The starting design was an antibody Fv that sat across an exposed loop and the neighbouring helices of its target, a KilA N-terminal/APSES-type HTH DNA-binding domain-containing protein from Cyanobacteriota. All structures and binding effects described here were computed, and none was measured in a laboratory.

Target sequence: MDLDIPLHLILAAMSDEGGMFKKTSAADFCARWTLDKKGVAIDQRGYREASKALLSELTGYQTTSTNIWLSDRERTPELVEKYLTLVDLVWMAEKLKEKAVDDSAKDM

Starting Fv: VH: EVQLEESGPELVKPGASVKISCKASGYTFTDHDINWLRQKPGQGLEWIGWVYRGNTSINEKFKDKATLTADTSSSIVYMHLSSLTSDDNAVYFCTRGESIRAFDYWGEGTLLTVSS VL: DILMTQTPLSLPVSLGDQASISCRSSQSLFLTKDIYLLEWYLQKPGQSPTLLIYKATSRASGVPDRFSGSGSGTDFTLKISRVEAEDLGVYYCFQSVDPPYTFGAGTKLEVK

The two are predicted to dock like this:
């Protein structure tokens, strides 16, 4: 496993006192990732279904639960938000690594 | 100007099938979805389904009743209704989806009458 | 399925009065940030419905400013500040956040 996420960001994502770091809601998480992972933009028909499926694949919960999280942040378990924040960090790191590789190829 | 032209009224016998059309004009057809809705006499509105870029979604209530298709080259959406009964008596509307899925343009409606 | 409950079902008014129509959903209509996928449509007698309000609070093009939408979560309101004869008809709220998409039963706005 080749993860380059700094330990302090991991600890902030798992902490109630993350300073400038904020846990993601399920809705905000899907606004960043559903298009990339499921091919459905937020303004397209099918967005809610794709977002429910994405969260279900990540968490193992049924779509009835993931629908609640998308609609009502206060009914979203804190551990789910912490987990999604970690996934968010991993996926952002993977995108940055891909960009660094592309930039190195350009220098060749 | 955006227009949705529905096919004309239909009078059919029980057990028959019908195909209602909605011809879109005045915009790039593939940039927007088309939805079908039903309004029974004296009643409210029900969503049947949508068509968008070769994909469809159908309200489970209508899965055995309605089939949606499109001909992109002619900008026409079709709704096929099968095994008709008097319960299917209604006006059927097509609509265009815009700006976070609002229905900004509506057809005039197609009256379907199923009688013996 | 998301149940949409409108009240009242019939709303008799005198022209010039303020009118207020409530729509409550069985689930939050939240999409993202401050966006709720709640719409209001007016169907005048013998006509197709027309869009009045989308995203709970945004007036559609050509809709007079006497129409205003408000609300969030599961509770939404349409207000007409001074009812005119052209405003008479049936008002429907509608959600498109989760399929099947559903309408309220309608509120008939009519003259006393």
């Amino acid at each position: 496993m080749d993860l380059d996420i700094p330990l302090h960001l991991i600890l902030a994502a798992m902490s109630d006192e993350g300073g400038m770091f904020k846990k993601t809601s399920a809705a905000d998480f899907c606004a960043r990732w559903t298009l990339d992972k499921k091919g459905v933009a937020i303004d397209q028909r099918g967005y809610r279904e794709a977002s429910k499926a994405l969260l279900s694949e990540l968490t193992g919960y049924q779509t009835t639960s993931t629908n609640i999280w998308l609609s009502d942040r206060e009914r979203t378990p804190e551990l789910v938000e912490k987990y999604l924040t970690l996934v968010d960090l991993v996926w952002m790191a993977e995108k940055l690594k891909e960009k660094a590789v592309d930039d190195s190829a350009k220098d060749m | 100007e955006v227009q949705l032209e529905e096919s004309g009224p239909e009078l059919v016998k029980p057990g028959a099938s019908v195909k209602i059309s909605c011809k879109a004009s005045g915009y790039t057809f593939t940039d927007h979805d088309i939805n079908w809705l039903r309004q029974k006499p004296g009643q409210g509105l029900e969503w049947i389904g949508w068509v968008y870029r070769g994909n469809t979604s159908i309200n489970e209530k209508f899965k055995d009743k309605a089939t949606l298709t499109a001909d992109t080259s002619s900008s026409i959406v079709y709704m096929h209704l099968s095994s008709l009964t008097s319960d299917d008596n209604a006006v059927y509307f097509c609509t265009r989806g815009e700006s976070i899925r609002a229905f900004d343009y509506w057809g005039e409606g197609t009256l379907l009458t199923v009688s013996s | 399925d998301i149940l949409m409950t409108q009240t009242p079902l019939s709303l008799p008014v005198s022209l010039g009065d303020q009118a207020s129509i409530s729509c409550r959903s069985s689930q939050s209509l939240f999409l993202t940030k401050d966006i709720y996928l709640l719409e209001w449509y007016l169907q005048k007698p013998g006509q197709s419905p027309t869009l009045l309000i989308y995203k709970a609070t945004s007036r559609a093009s050509g809709v007079p400013d006497r129409f205003s939408g408000s609300g969030s979560g599961t509770d939404f309101t349409l207000k007409i500040s001074r009812v005119e004869a052209e405003d008479l008809g049936v008002y429907y709220c509608f959600q498109s956040v989760d399929p099947p998409y559903t309408f309220g039963a309608g509120t008939k706005l009519e003259v006393k």

Numbering runs sequentially along each chain, without an antibody scheme. The target loop spanned Ile42 to Gly46. Its Arg45 formed a salt bridge with heavy-chain Asp33 and lay against heavy-chain Trp50 and Arg101 and light-chain Tyr101. Light-chain Leu31 and Thr32 covered target Ile42, while light-chain Asp98 paired with target Lys52. Each mutant was made from, and compared with, the best design so far, called the template.

What heavy-chain W50N with light-chain L31M/T32E/D98R produced was much weaker predicted binding. The mutant could not be placed reliably. It had given up the tryptophan against target Arg45 and reversed the charge facing Lys52, both plausible costs, but their effects could not be separated from the changes over Ile42.

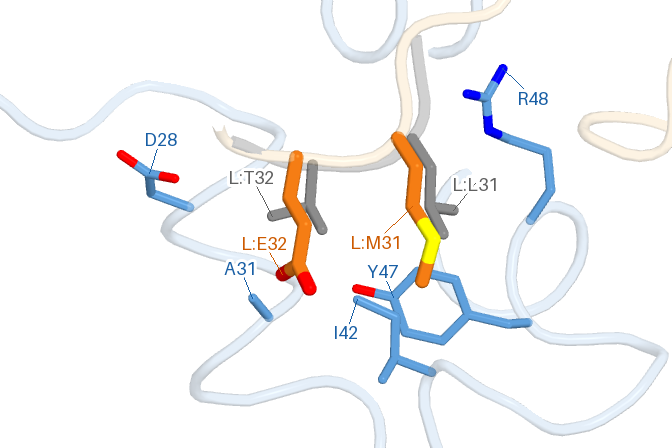
Light-chain L31M/T32E overlaid on the template's pose near target Ile42 and Tyr47, with old side chains gray, new ones orange and target residues blue. Only one of the repeated predictions is pictured each time, with dashes for its possible hydrogen bonds; some don't hold up in repeat predictions, and the text doesn't count them.

As far as predicted binding went, heavy-chain G97S/F103L with light-chain F30Y/L31D was severely detrimental. No dependable pose emerged. Both heavy-chain positions had only grazed target Arg45, and light-chain Phe30 had rested on target Ala27. One suspect was L31D, which put a carboxylate where leucine had met the hydrophobic surface of target Ile42 and Tyr47.

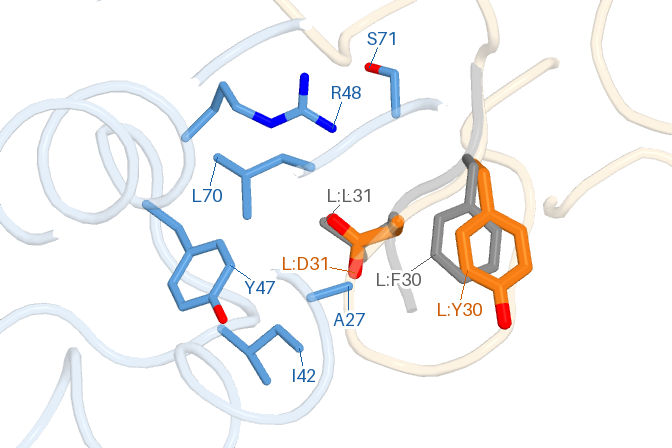
Light-chain F30Y/L31D overlaid on the template's pose near target Ala27, Ile42 and Tyr47.

With heavy-chain W50D/Y52L and light-chain F30T/Y101E, the modelled hold on the target loosened greatly. Its position became uncertain. Four aromatic rings had gone together, two from around target Arg45, one from Gln44 and one from Ala27. The new acids apparently could not replace that packing, even beside an arginine.

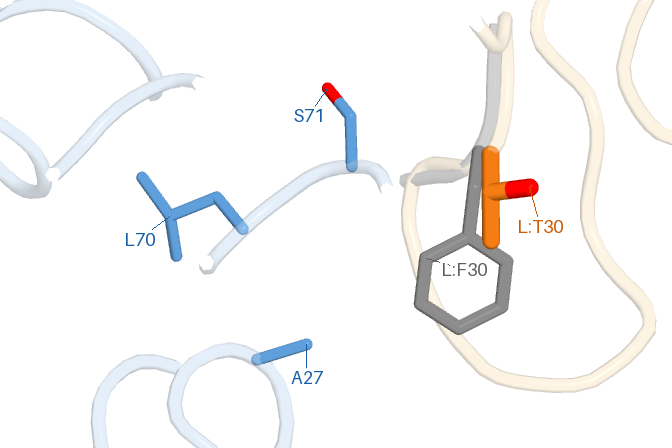
Light-chain F30T overlaid on the template's pose near target Ala27, Leu70 and Ser71.

Light-chain D98K alone produced far weaker predicted binding. The aspartate had lain against target Arg48 and bridged to Lys52, whereas the lysine mutant found no convincing pose. A positive charge beside two basic residues probably turned attraction into repulsion.

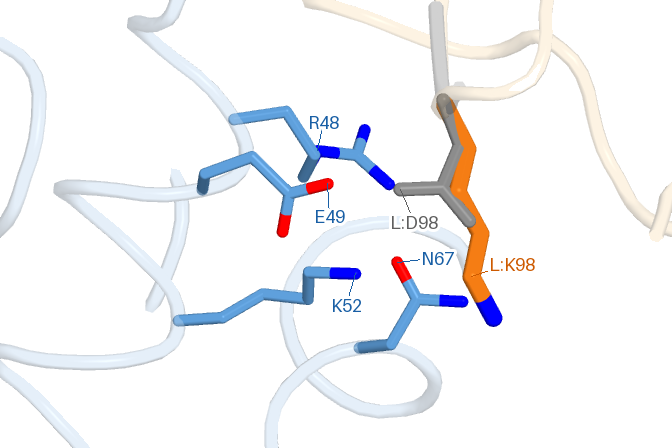
Light-chain D98K overlaid on the template's pose near target Arg48, Glu49 and Lys52.

For computed binding, light-chain V97D was essentially neutral. Valine had only brushed target Arg48, and aspartate made a salt bridge to it. However, the backbone of light-chain Phe30 lost its hydrogen bond to the same arginine, so gains and losses may have cancelled. The template was kept.

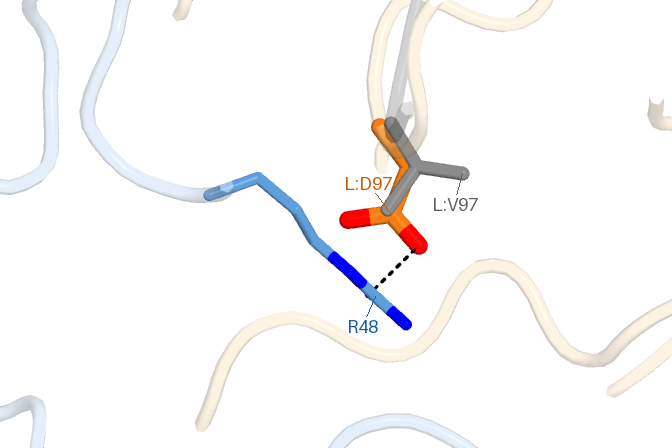
Light-chain V97D beside target Arg48.

With heavy-chain R101I, the predicted hold loosened. The arginine had hydrogen-bonded to the backbone of target Ile42 and, through its own backbone, to Arg45, against which it also lay. Isoleucine removed a like charge near Arg45 but left the pose in doubt, suggesting that the long polar side chain was worth its electrostatic cost in this template.

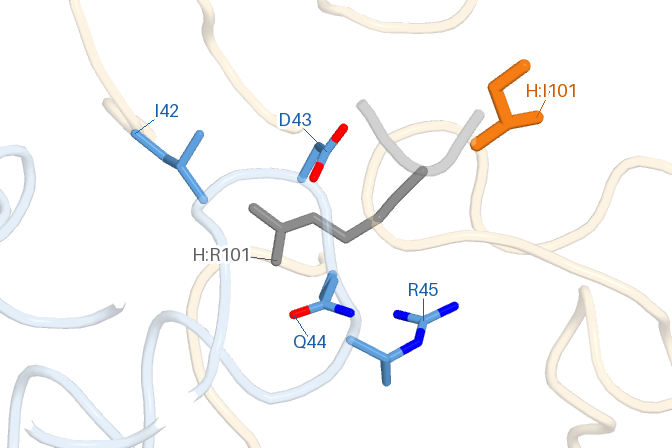
Heavy-chain R101I beside target Ile42, Asp43, Gln44 and Arg45.

What heavy-chain D33W produced was much weaker modelled binding. No trustworthy placement remained. Tryptophan could not supply the salt bridge to target Arg45, and its bulk may have crowded a site already lined with rings.

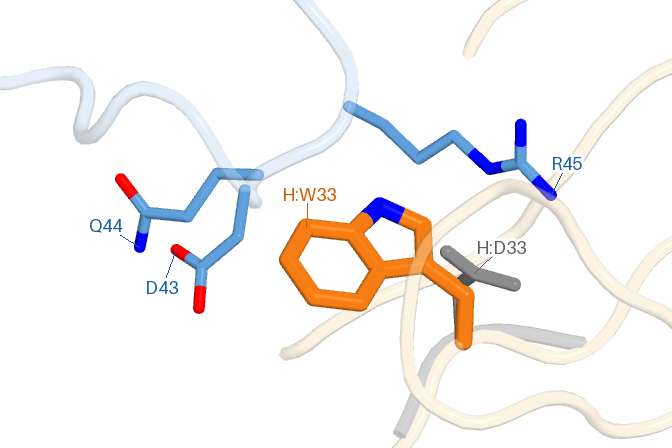
Heavy-chain D33W overlaid on the template's pose near target Gln44 and Arg45.

In the prediction, light-chain T32N/D98W was strongly detrimental. Its binding geometry was unresolved. Threonine's contact with target Ile42 may have mattered, but this was also another substitution of light-chain Asp98 that fared badly, consistent with a need for the acid opposite target Lys52.

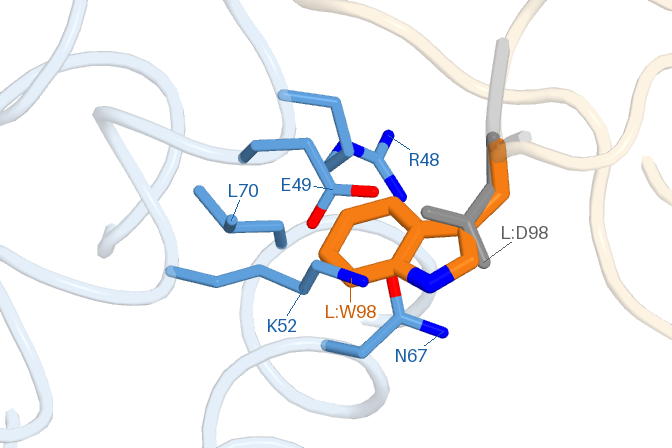
Light-chain D98W overlaid on the template's pose near target Arg48, Lys52 and Asn67.

With light-chain L31F/T32Y, the predicted hold tightened greatly. Phenylalanine kept leucine's contacts with target Ile42 and Tyr47, while tyrosine retained Ile42 and reached Ala31. The two rings probably covered this hydrophobic patch more fully, though neither was tested alone. Elsewhere, heavy-chain Tyr52 settled against target Arg45 and light-chain Tyr101 hydrogen-bonded to it. Heavy-chain Arg101 lost both its hydrogen bonds, so these were evidently dispensable here. This mutant became the template.

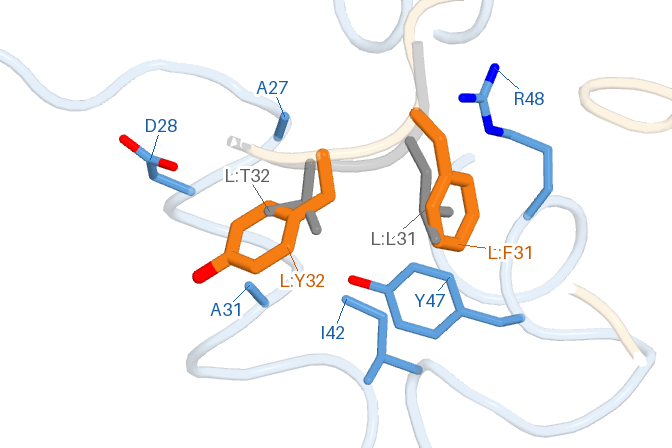
Light-chain L31F/T32Y beside target Ala31, Ile42 and Tyr47.

Heavy-chain E98T with light-chain V97L left computed binding about the same. Leucine made fuller contact with target Arg48 than valine had, but threonine lacked glutamate's backbone hydrogen bond to Arg45. The backbone bond of light-chain Phe30 also moved from target Arg48 to Ser71. These exchanges appeared to balance, and neither mutation was retained.

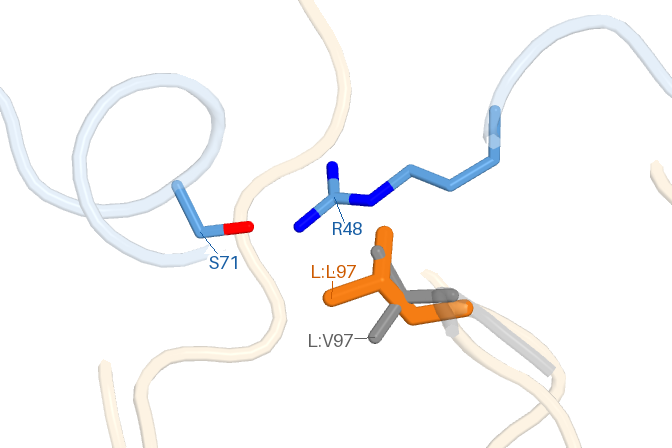
Light-chain V97L beside target Arg48 and Ser71.

As far as modelled binding went, heavy-chain G97D with light-chain S28D/F30V/V97A was highly detrimental. The mutant had no well-defined pose. Light-chain Ser28 had hydrogen-bonded to the backbone of target Ser71, and light-chain Phe30 had leaned on that residue. Losing the hydroxyl and the ring could have hurt, as could replacing the heavy-chain glycine near target Arg45.

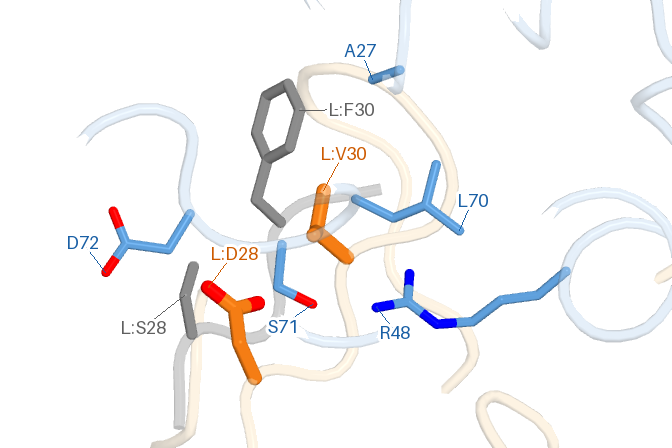
Light-chain S28D/F30V beside target Arg48, Leu70, Ser71 and Asp72.

With heavy-chain S99G, the predicted hold was practically unchanged. Serine had only skimmed the target loop from Ile42 to Arg45, and glycine skimmed Asp43 and Arg45. There seemed little to lose or gain, and the template stayed.

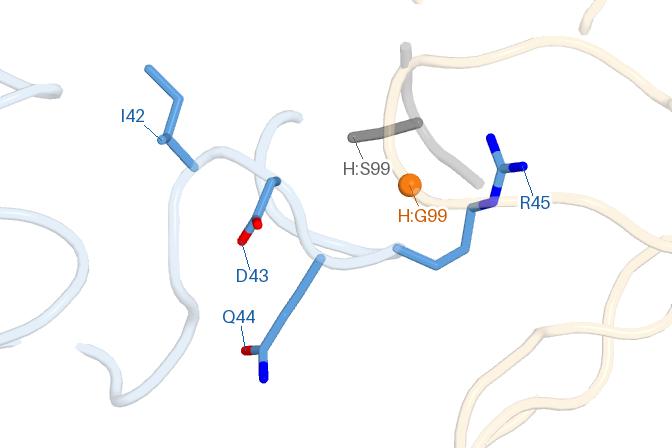
Heavy-chain S99G beside target Ile42, Asp43, Gln44 and Arg45.

What heavy-chain E98T/I100L with light-chain S96N/P99V produced was tighter predicted binding. Light-chain Asn96 hydrogen-bonded to target Arg45, where serine had made no lasting contact, and heavy-chain Thr98 this time preserved the backbone bond to that arginine. Heavy-chain Leu100 came just within reach of target Asp43, while light-chain Val99 touched target Glu49 more lightly than proline had. The added partner for Arg45 was a plausible source of the gain, but it was not isolated. All four mutations entered the template.

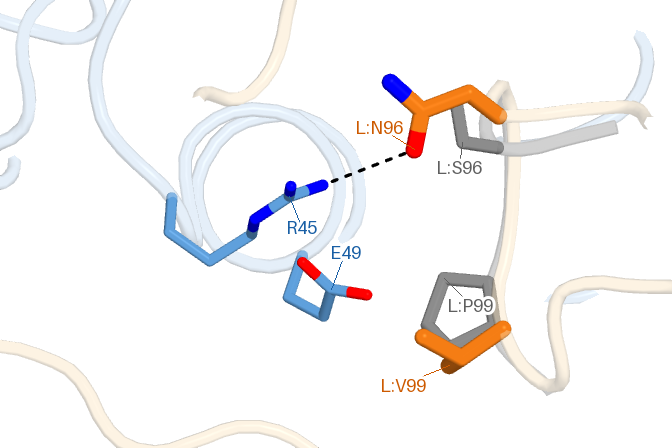
Light-chain S96N/P99V beside target Arg45 and Glu49.

For modelled binding, heavy-chain T98Y was about neutral. The backbone bond to target Arg45 survived, and the ring added packing on Asp43. Heavy-chain Ser99, however, lost the hydrogen bond it had by then formed with the backbone of target Asp43, perhaps offsetting the gain. Threonine was kept.

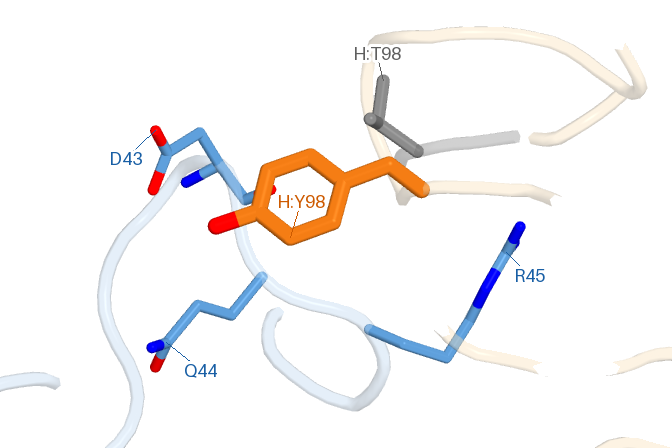
Heavy-chain T98Y beside target Asp43, Gln44 and Arg45.

With heavy-chain S99G, now made in the newer template, the computed hold tightened. A backbone-to-backbone hydrogen bond with target Asp43 replaced serine's bond. Heavy-chain Trp50 gained packing and a hydrogen bond with target Glu49, and heavy-chain Tyr52 hydrogen-bonded to target Gln44. Glycine may have let the loop settle more closely. Since the same mutation had earlier been neutral, its value apparently depended on the surrounding changes. It was carried forward.

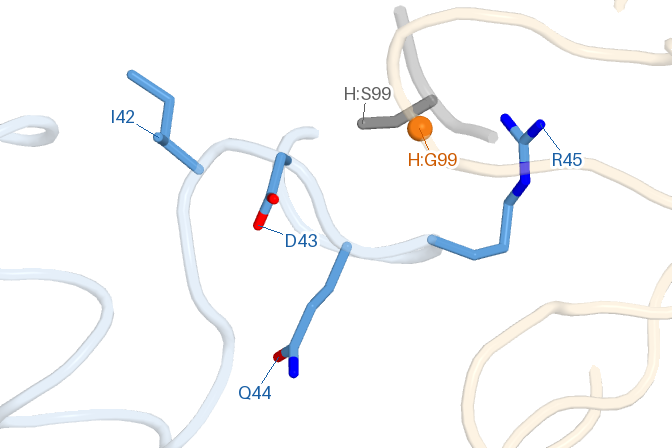
Heavy-chain S99G beside the target loop from Ile42 to Arg45.

That mutant was the best design overall, carrying heavy-chain E98T/S99G/I100L and light-chain L31F/T32Y/S96N/P99V. Its interface was modelled with confidence, and its predicted binding was far better than that of the starting design.

Final Fv: VH: EVQLEESGPELVKPGASVKISCKASGYTFTDHDINWLRQKPGQGLEWIGWVYRGNTSINEKFKDKATLTADTSSSIVYMHLSSLTSDDNAVYFCTRGTGLRAFDYWGEGTLLTVSS VL: DILMTQTPLSLPVSLGDQASISCRSSQSLFFYKDIYLLEWYLQKPGQSPTLLIYKATSRASGVPDRFSGSGSGTDFTLKISRVEAEDLGVYYCFQNVDVPYTFGAGTKLEVK

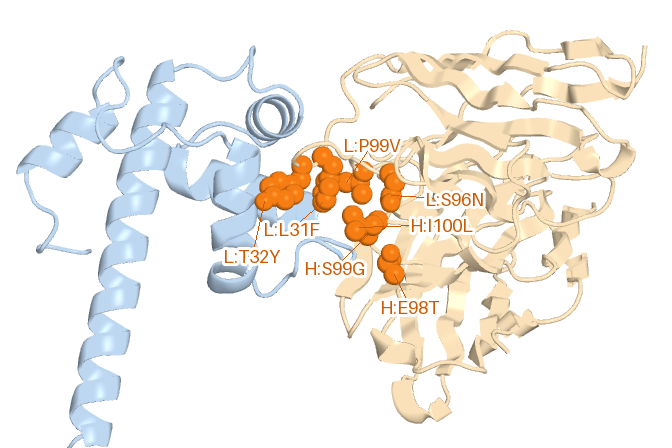
The final complex, with the target pale blue, the binder pale orange and side chains that differ from the start as orange spheres.

The predictions favored a binder that enclosed target Arg45 with an acid at heavy-chain 33 and aromatic rings at heavy-chain 50 and 52 and light-chain 101, with asparagine at light-chain 96 as a further polar partner. They favored aromatics at light-chain 31 and 32 over target Ala31, Ile42 and Tyr47, and an acid at light-chain 98 opposite target Lys52. Glycine at heavy-chain 99 suited the backbone of target Asp43 once the neighbouring changes were present.

They argued against lysine at light-chain 98, tryptophan at heavy-chain 33 and, at least in the starting design, isoleucine at heavy-chain 101. On the less direct evidence of combined mutations, they also disfavored stripping away the interface's aromatic rings or placing acids over the hydrophobic patch. Extra contacts from light-chain 97 or heavy-chain 98 brought no clear predicted benefit when existing hydrogen bonds were lost alongside them.